Client: How does a binder grip a surface where greasy leucines, methionines and phenylalanine lie among acidic side chains? That is the problem at this site on a NIPSNAP domain-containing protein.

The target: MKVIMRTTVKIVPGKMAEYMEVDKKGEAIAIRAGGSPWKRYGCLSGDSSHTLVYDTEFDSLAAMEAFLEKMFADPERQQLIAKSDACIVSHENELLMPMPMH

The starting minibinder: DDDDDEDRELFREMFQVVIRLIIFLGRQFGADEDELEEFKDEMKEKYESMSEEEQEEFAKFALRVLLRFIRSSGSSKESFEDLLDAIREHIENI

Modelled complex:
């Protein structure tokens, strides 16, 4: 069963450019851990100037599990989290699935 | 009916993913293996005693806090122990 991890990120005003450099490095790490290229969205409504939304698709919960293990064990990722945290106000993760299950 | 069985299998799979990831994280932080095994056994026993509705709620909660931990902090044994404590506290309120 496919799963989609959706991450909503609120960026510190004035830090968008710094965050985008972190984002590029983060995607490169994710791809070498076996993840898909990130789908990125800006917001047209609400707090639209500082909010980014990311969707990442996995073929299964098991594929997501393996990806998370590789990401956490990657030393470059651990360094990058500190830089990311300096640019963000908050983040939230949601796990989504197709609705054929009722 | 059959749809309820499919939902139970999904949430059981989510629970198993959560437990395996917690054990993996504990090993990355050098946590005591006997303590990790005790946590695993405690969670499995509690999970098996839950109703289907409680199992769904617990699996969703545990996965949510685990994903937040991995994204936000991940770097200290103290914050890992806080994650375990949060999960234990939640299960006591189910």
């Amino acid at each position: 069963m496919k799963v989609i991890m959706r991450t909503t990120v609120k960026i510190v005003p004035g830090k968008m450019a710094e965050y985008m450099e972190v984002d590029k490095k983060g995607e490169a790490i994710a791809i070498r851990a076996g993840g898909s290229p990130w789908k990125r969205y800006g917001c047209l409504s609400g707090d639209s100037s500082h909010t980014l939304v990311y969707d990442t698709e996995f073929d299964s919960l098991a594929a997501m599990e393996a990806f998370l293990e590789k990401m956490f064990a990657d030393p470059e990722r651990q360094q990058l989290i500190a830089k990311s945290d300096a640019c963000i106000v908050s983040h939230e993760n949601e796990l989504l699935m197709p609705m054929p299950m009722h | 009916d059959d749809d309820d069985d499919e939902d139970r299998e999904l949430f059981r799979e989510m629970f198993q993913v959560v437990i395996r990831l917690i054990i993996f994280l504990g090993r990355q932080f050098g946590a005591d293996e006997d303590e990790l095994e005790e946590f695993k056994d405690e969670m499995k026993e509690k999970y098996e005693s839950m109703s289907e509705e409680e199992q769904e709620e617990f699996a969703k909660f545990a996965l949510r806090v685990l994903l937040r931990f991995i994204r936000s902090s991940g770097s200290s044994k103290e914050s890992f122990e806080d994650l375990l404590d949060a999960i234990r506290e939640h299960i006591e309120n189910i």

Consultant: It has to cover the nonpolar groups without stranding charges away from water. Here binder helix 1 lies mainly along a target helix, while helix 3 reaches the target's strands. Every structure and outcome we discuss is computed, not measured.

Client: Take E13R+F24Y in helix 1, where binder Glu13 rests on target Leu61, and Phe24 on target Glu69 and Phe72. Does it help or hurt?

Consultant: It is predicted to hurt badly. Arg13 only grazes Leu61, while Tyr24 keeps both contacts and hydrogen-bonds to the Glu69 backbone. The charge reversal may be costly, but neither mutation is isolated.

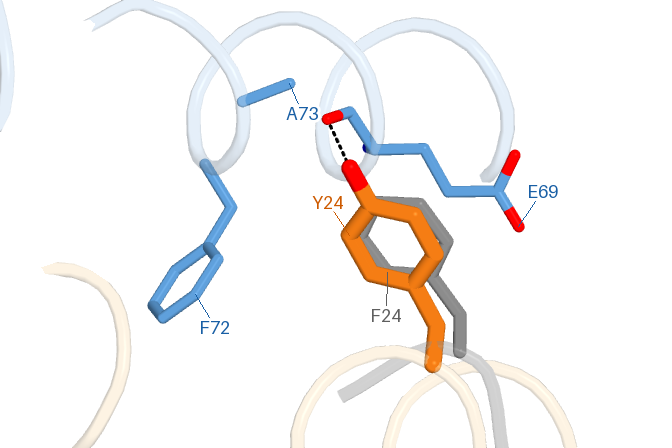
F24Y beside target Glu69, Phe72 and Ala73, with the old side chain gray, the new one orange and target residues blue. In every panel, a dashed line is a polar contact in that particular model; the text counts only contacts that most of the models share.

Client: Give a verdict on E13Y+F24Y, which replaces the same two residues: tighter, looser or the same?

Consultant: Far looser in the prediction, with no reliable placement on the target. Both variants lose Glu13 and gain Tyr24, so either change could be responsible.

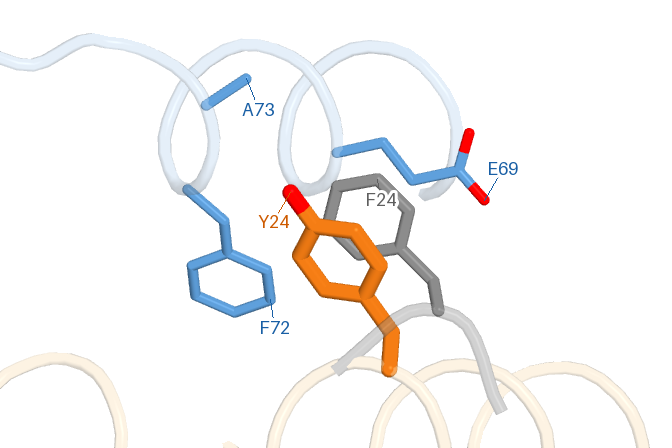
F24Y with target Glu69, Phe72 and Ala73.

Client: In helix 3, Leu67 lies against target Met5 and Asn93. Would L67H be preferred over the running best?

Consultant: No, the starting design is expected to bind far better. His67 keeps both neighbours, though binder Leu21 loses target Glu69. A polar ring probably suits this spot less than leucine does.

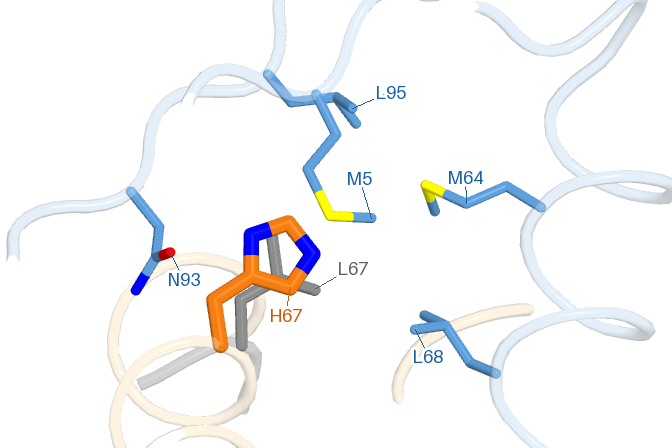
L67H among target Met5, Leu68, Asn93 and Leu95.

Client: Ser75, in a binder loop, has no consistent target contact. Does S75H make a better binder?

Consultant: Yes, by prediction, and it becomes the running best. His75 reaches target Phe72, and binder Arg71 settles against target Met5. The larger ring plausibly covers surface that serine cannot reach.

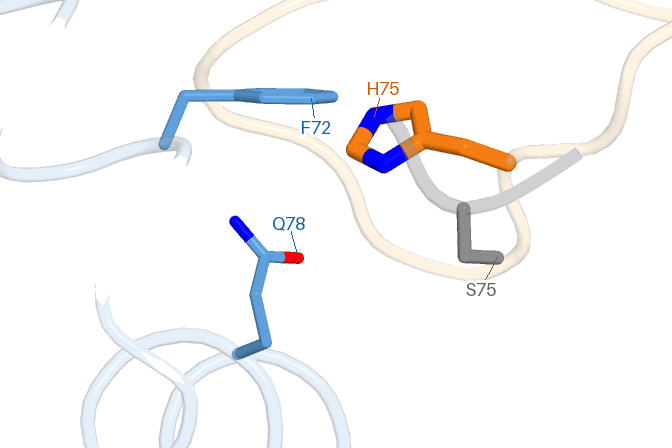
S75H near target Phe72 and Gln78.

Client: In helix 3, Arg64 brushes target Glu92 and Asn93. Arg71 contacts target Met5, hydrogen-bonds to Thr7 and Asn93, and sits near the target's positive Arg77. With R64H+R71G, which way would binding move?

Consultant: Probably nowhere; predicted binding stays flat. His64 finds no lasting partner, while the Gly71 backbone bonds to target His91. Relief of charge repulsion may offset the lost contacts.

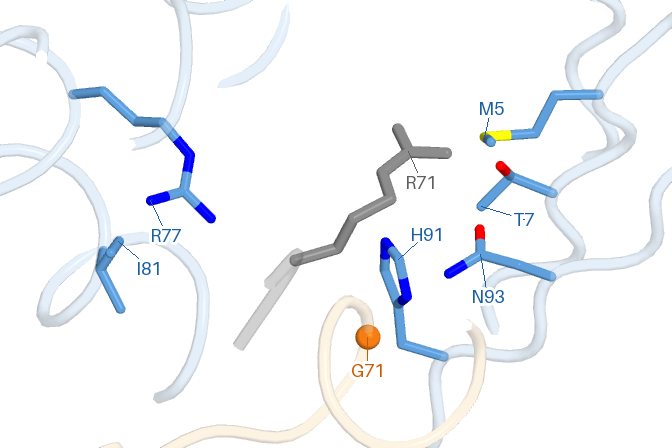
R71G with target Met5, Thr7, Arg77, His91 and Asn93.

Client: Leu10 in helix 1 touches target Met1 and Met97, and binder Arg64 has only its glancing contacts. Could you tell me whether L10F+R64T improves affinity?

Consultant: No, predicted affinity drops. Phe10 adds target Leu61, Thr64 holds nothing steadily, and binder Arg68 loses its salt bridge to target Glu92. The bulkier ring may shift the fit, though either mutation could be at fault.

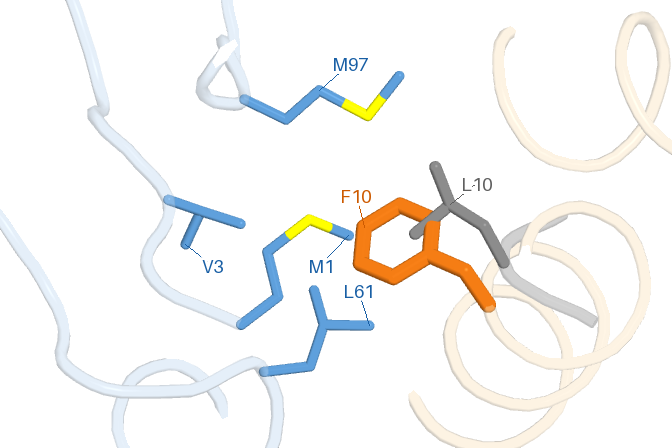
L10F among target Met1, Val3, Leu61 and Met97.

Client: Binder Phe24 and His75 both touch target Phe72, and Phe24 also meets target Glu69. Does F24K+H75Q help or hurt?

Consultant: It hurts modelled binding. Lys24 forms a salt bridge with Glu69 and Gln75 skims target Gln78, but both leave Phe72. An ion pair apparently does not repay the loss of both rings.

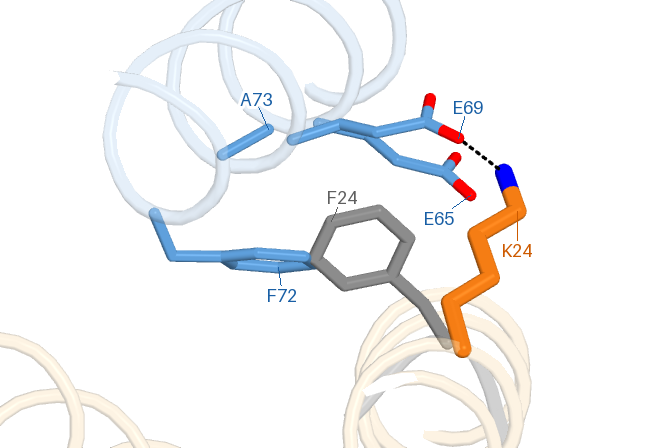
F24K beside target Glu65, Glu69 and Phe72.

Client: Ile70 in helix 3 sits against target Leu68 and Phe72. Is I70H tighter, looser or the same?

Consultant: About the same, as computed, so it is not carried forward. His70 keeps those contacts, adds target Met71 and hydrogen-bonds to target Arg77. Binder Phe24, Gln28 and Phe29 all lose Phe72, which may cancel the gain.

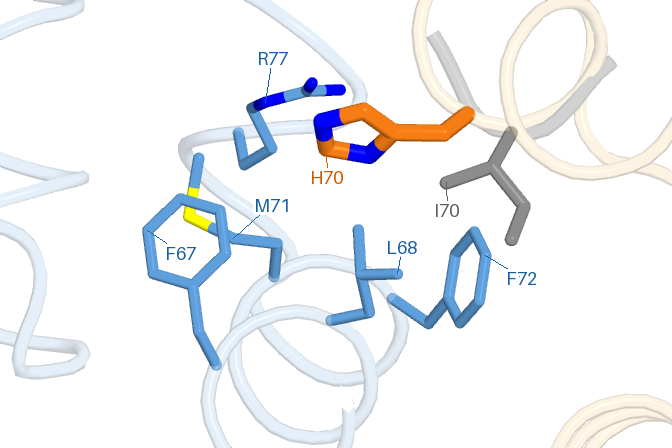
I70H with target Leu68, Met71, Phe72 and Arg77.

Client: Gln28 in helix 1 leans on target Phe72. Would Q28R be preferred over the running best?

Consultant: No, neither is predicted to bind better. Arg28 keeps Phe72 and adds target Ala73, but its charge gains no partner, which may explain the lack of benefit.

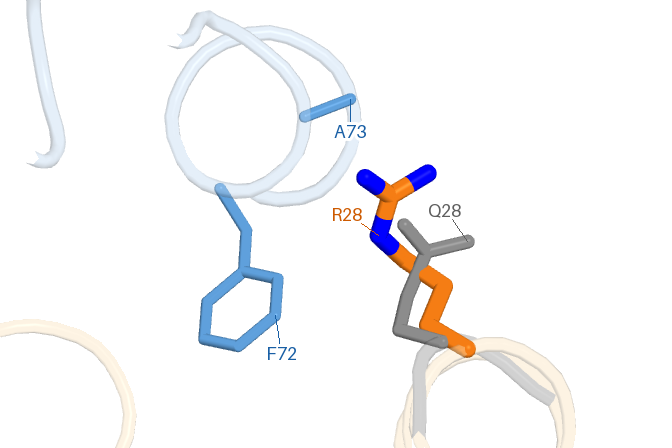
Q28R beside target Phe72 and Ala73.

Client: Leu21, within helix 1, contacts target Glu65, Leu68 and Glu69. Does L21P make a better binder?

Consultant: No, a far worse one by prediction, with no dependable bound arrangement. Proline lacks the backbone hydrogen a helix needs and probably distorts this one.

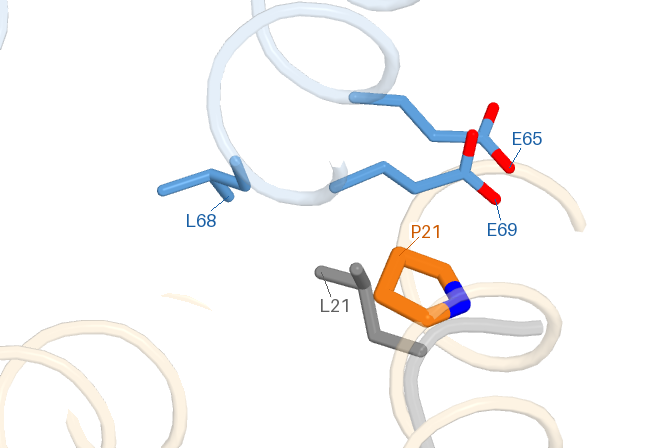
L21P with target Glu65, Leu68 and Glu69.

Client: Val17 in helix 1 touches target Glu65, while binder Arg64 grazes target Glu92 and Asn93. Where would V17H+R64Y take binding?

Consultant: Downward, the predictions suggest. His17 hydrogen-bonds to Glu65 and meets target Leu61 and Ala62, while Tyr64 hardly reaches Glu92. Helix 3 loses packing against target Met5, Leu68 and Phe72, so added bulk at either position may disturb its seating.

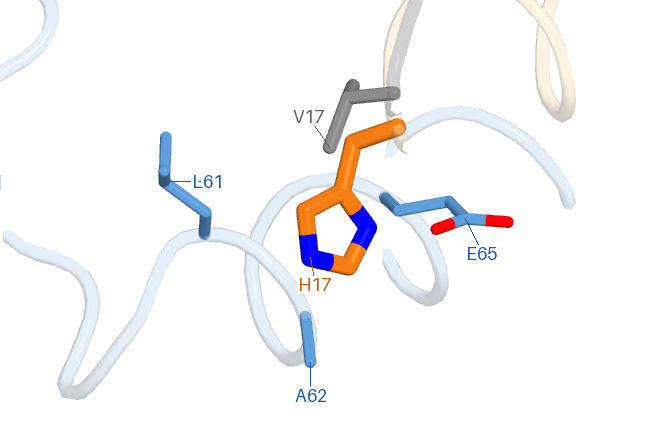
V17H near target Leu61, Ala62 and Glu65.

Client: Leu25 in helix 1 rests on target Phe72, and binder Arg71 engages target Met5, Thr7 and Asn93. Does L25A+R71Q improve affinity?

Consultant: No, computed affinity is steady. Ala25 still touches Phe72, Gln71 keeps a hydrogen bond to Asn93, and binder Phe69 now meets Phe72. Neighbours may compensate for the smaller side chains.

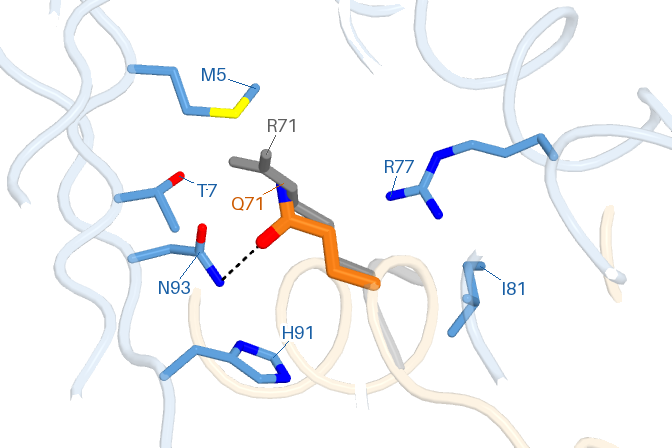
R71Q with target Met5, Thr7, Arg77 and Asn93.

Client: The binder's loop residue Ser73 touches target Ile81 and Ala82, and hydrogen-bonds to target Asp85 through both backbone and side chain. Does S73I help or hurt?

Consultant: It is expected to hurt. Ile73 keeps the backbone bond but loses the hydroxyl's bond and the Ile81 contact, and binder Arg71 loses its bond to target Asn93. The branched side chain may be too bulky here.

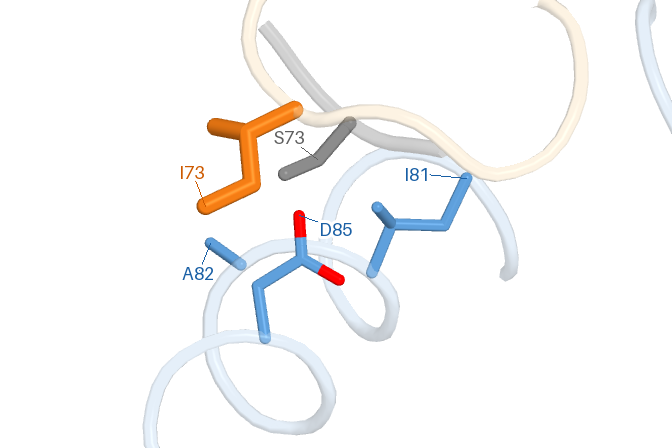
S73I beside target Ile81, Ala82 and Asp85.

Client: Back to binder Ile70, on target Leu68 and Phe72. What is the verdict on I70L?

Consultant: Much the same predicted binding. Leu70 touches both, and its backbone bonds to target Arg77. The two isomers seem to fill this space comparably.

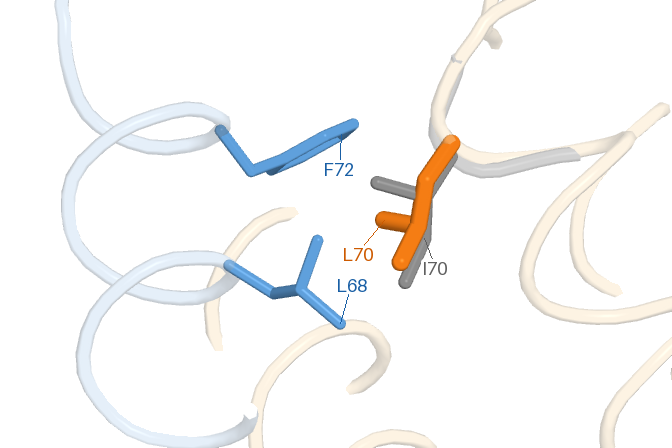
I70L with target Leu68 and Phe72.

Client: With binder Leu25 on target Phe72 and binder Ser73 bonded to target Asp85, would L25I+S73A be preferred?

Consultant: No, it is modelled as level with the running best. Ile25 keeps Phe72, while Ala73 retains the backbone bond and fits against target Ile81, Ala82 and Asp85. That suggests small size matters more at position 73 than the hydroxyl.

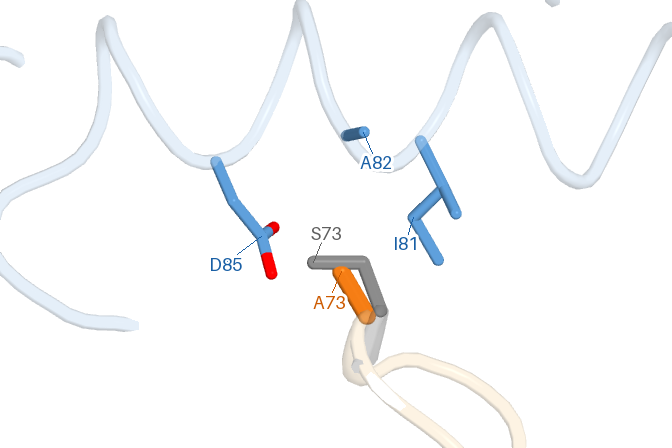
S73A beside target Ile81, Ala82 and Asp85.

Client: Phe29 in helix 1 also lies on target Phe72. Does F29N make a better binder?

Consultant: No, it is predicted to make a worse one. Asn29 has no stable target contact. A small polar amide probably cannot replace the ring's nonpolar packing.

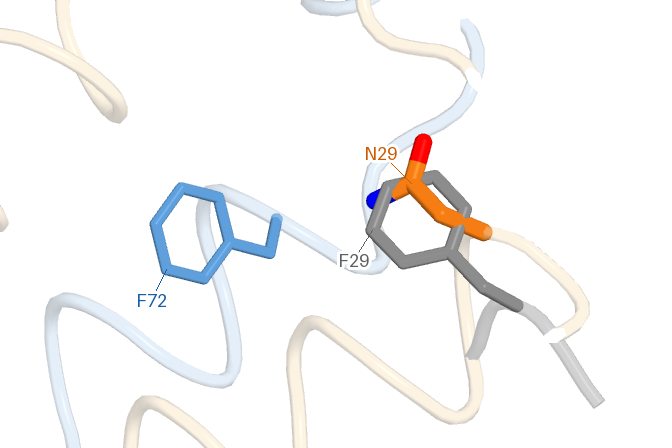
F29N near target Phe72.

Client: In helix 3, Leu63 touches target Leu95, and Ile70 touches target Leu68 and Phe72. If the running best acquires L63V+I70H, which way does binding move?

Consultant: Upward, by prediction, and both mutations are kept. Val63 holds Leu95, and His70 again adds target Met71 and hydrogen bonds to target Arg77. Binder Gln28 and Arg68 gain bonds to the target backbone, although binder Phe24 and Phe29 leave Phe72. Since I70H alone is neutral, valine seems to matter, by itself or by helping histidine settle.

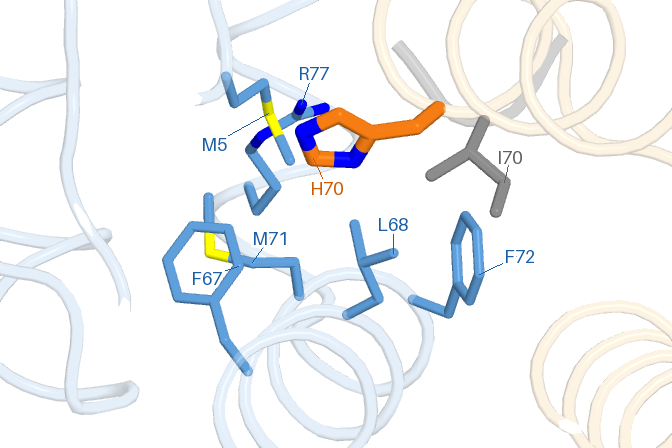
I70H among target Met5, Leu68, Met71, Phe72 and Arg77.

Client: Binder Gln28 now bonds to the backbone of target Phe72, and Ser49 in helix 2 has no regular target contact. Does Q28R+S49G improve affinity?

Consultant: No, expected affinity holds steady. Arg28 trades that bond for contact with target Ala73, perhaps an even exchange, and Gly49 remains unengaged.

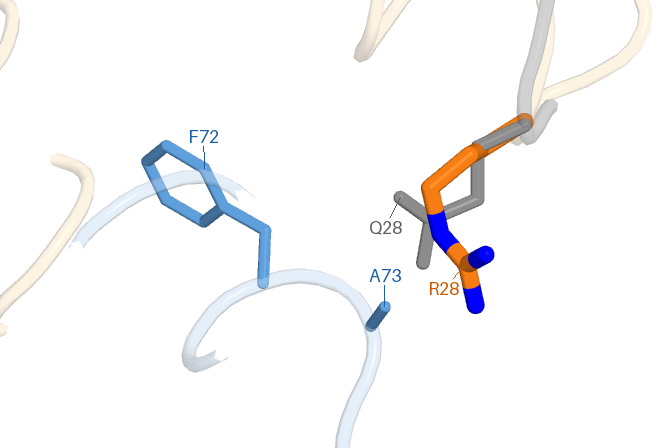
Q28R with target Phe72 and Ala73.

Client: Which design comes out best overall?

Consultant: The one carrying L63V+I70H+S75H, which is predicted to bind better than the start and has a confidently modelled interface.

Its sequence: DDDDDEDRELFREMFQVVIRLIIFLGRQFGADEDELEEFKDEMKEKYESMSEEEQEEFAKFAVRVLLRFHRSSGHSKESFEDLLDAIREHIENI

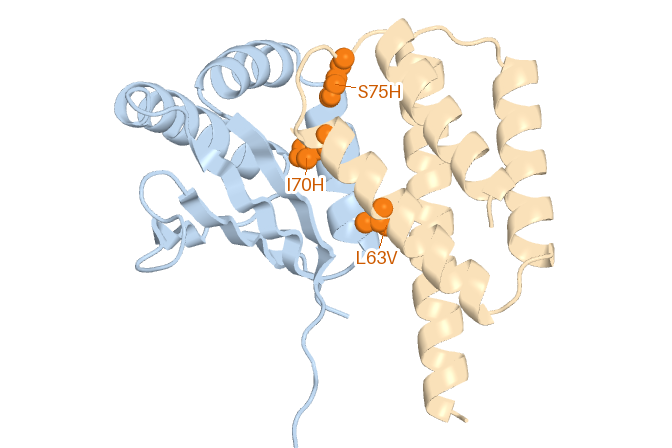
The final complex, with the target pale blue, the binder pale orange and side chains that differ from the start as orange spheres.

Client: So what does this target want from a binder?

Consultant: The predictions favor nonpolar cover around target Leu68 and Phe72, edged with polar bonds. On binder helix 1, that means Val17, Leu21 and Phe24 along the target helix, with Arg20 pairing with target Glu65. On helix 3, they favor Leu67 against the strands, and Val63 together with His70, which both packs and hydrogen-bonds. In the loop, they favor a small residue at 73 beside target Asp85, and histidine at 75 against Phe72.

Binder positions 25, 28 and 71 appear tolerant. The predictions argue against proline at 21, polar replacements at 29 or 67, bulk at 73 and, less separably, the paired changes involving Glu13 or Phe24. A new contact appears to pay only when it outweighs what the rest of the interface gives up.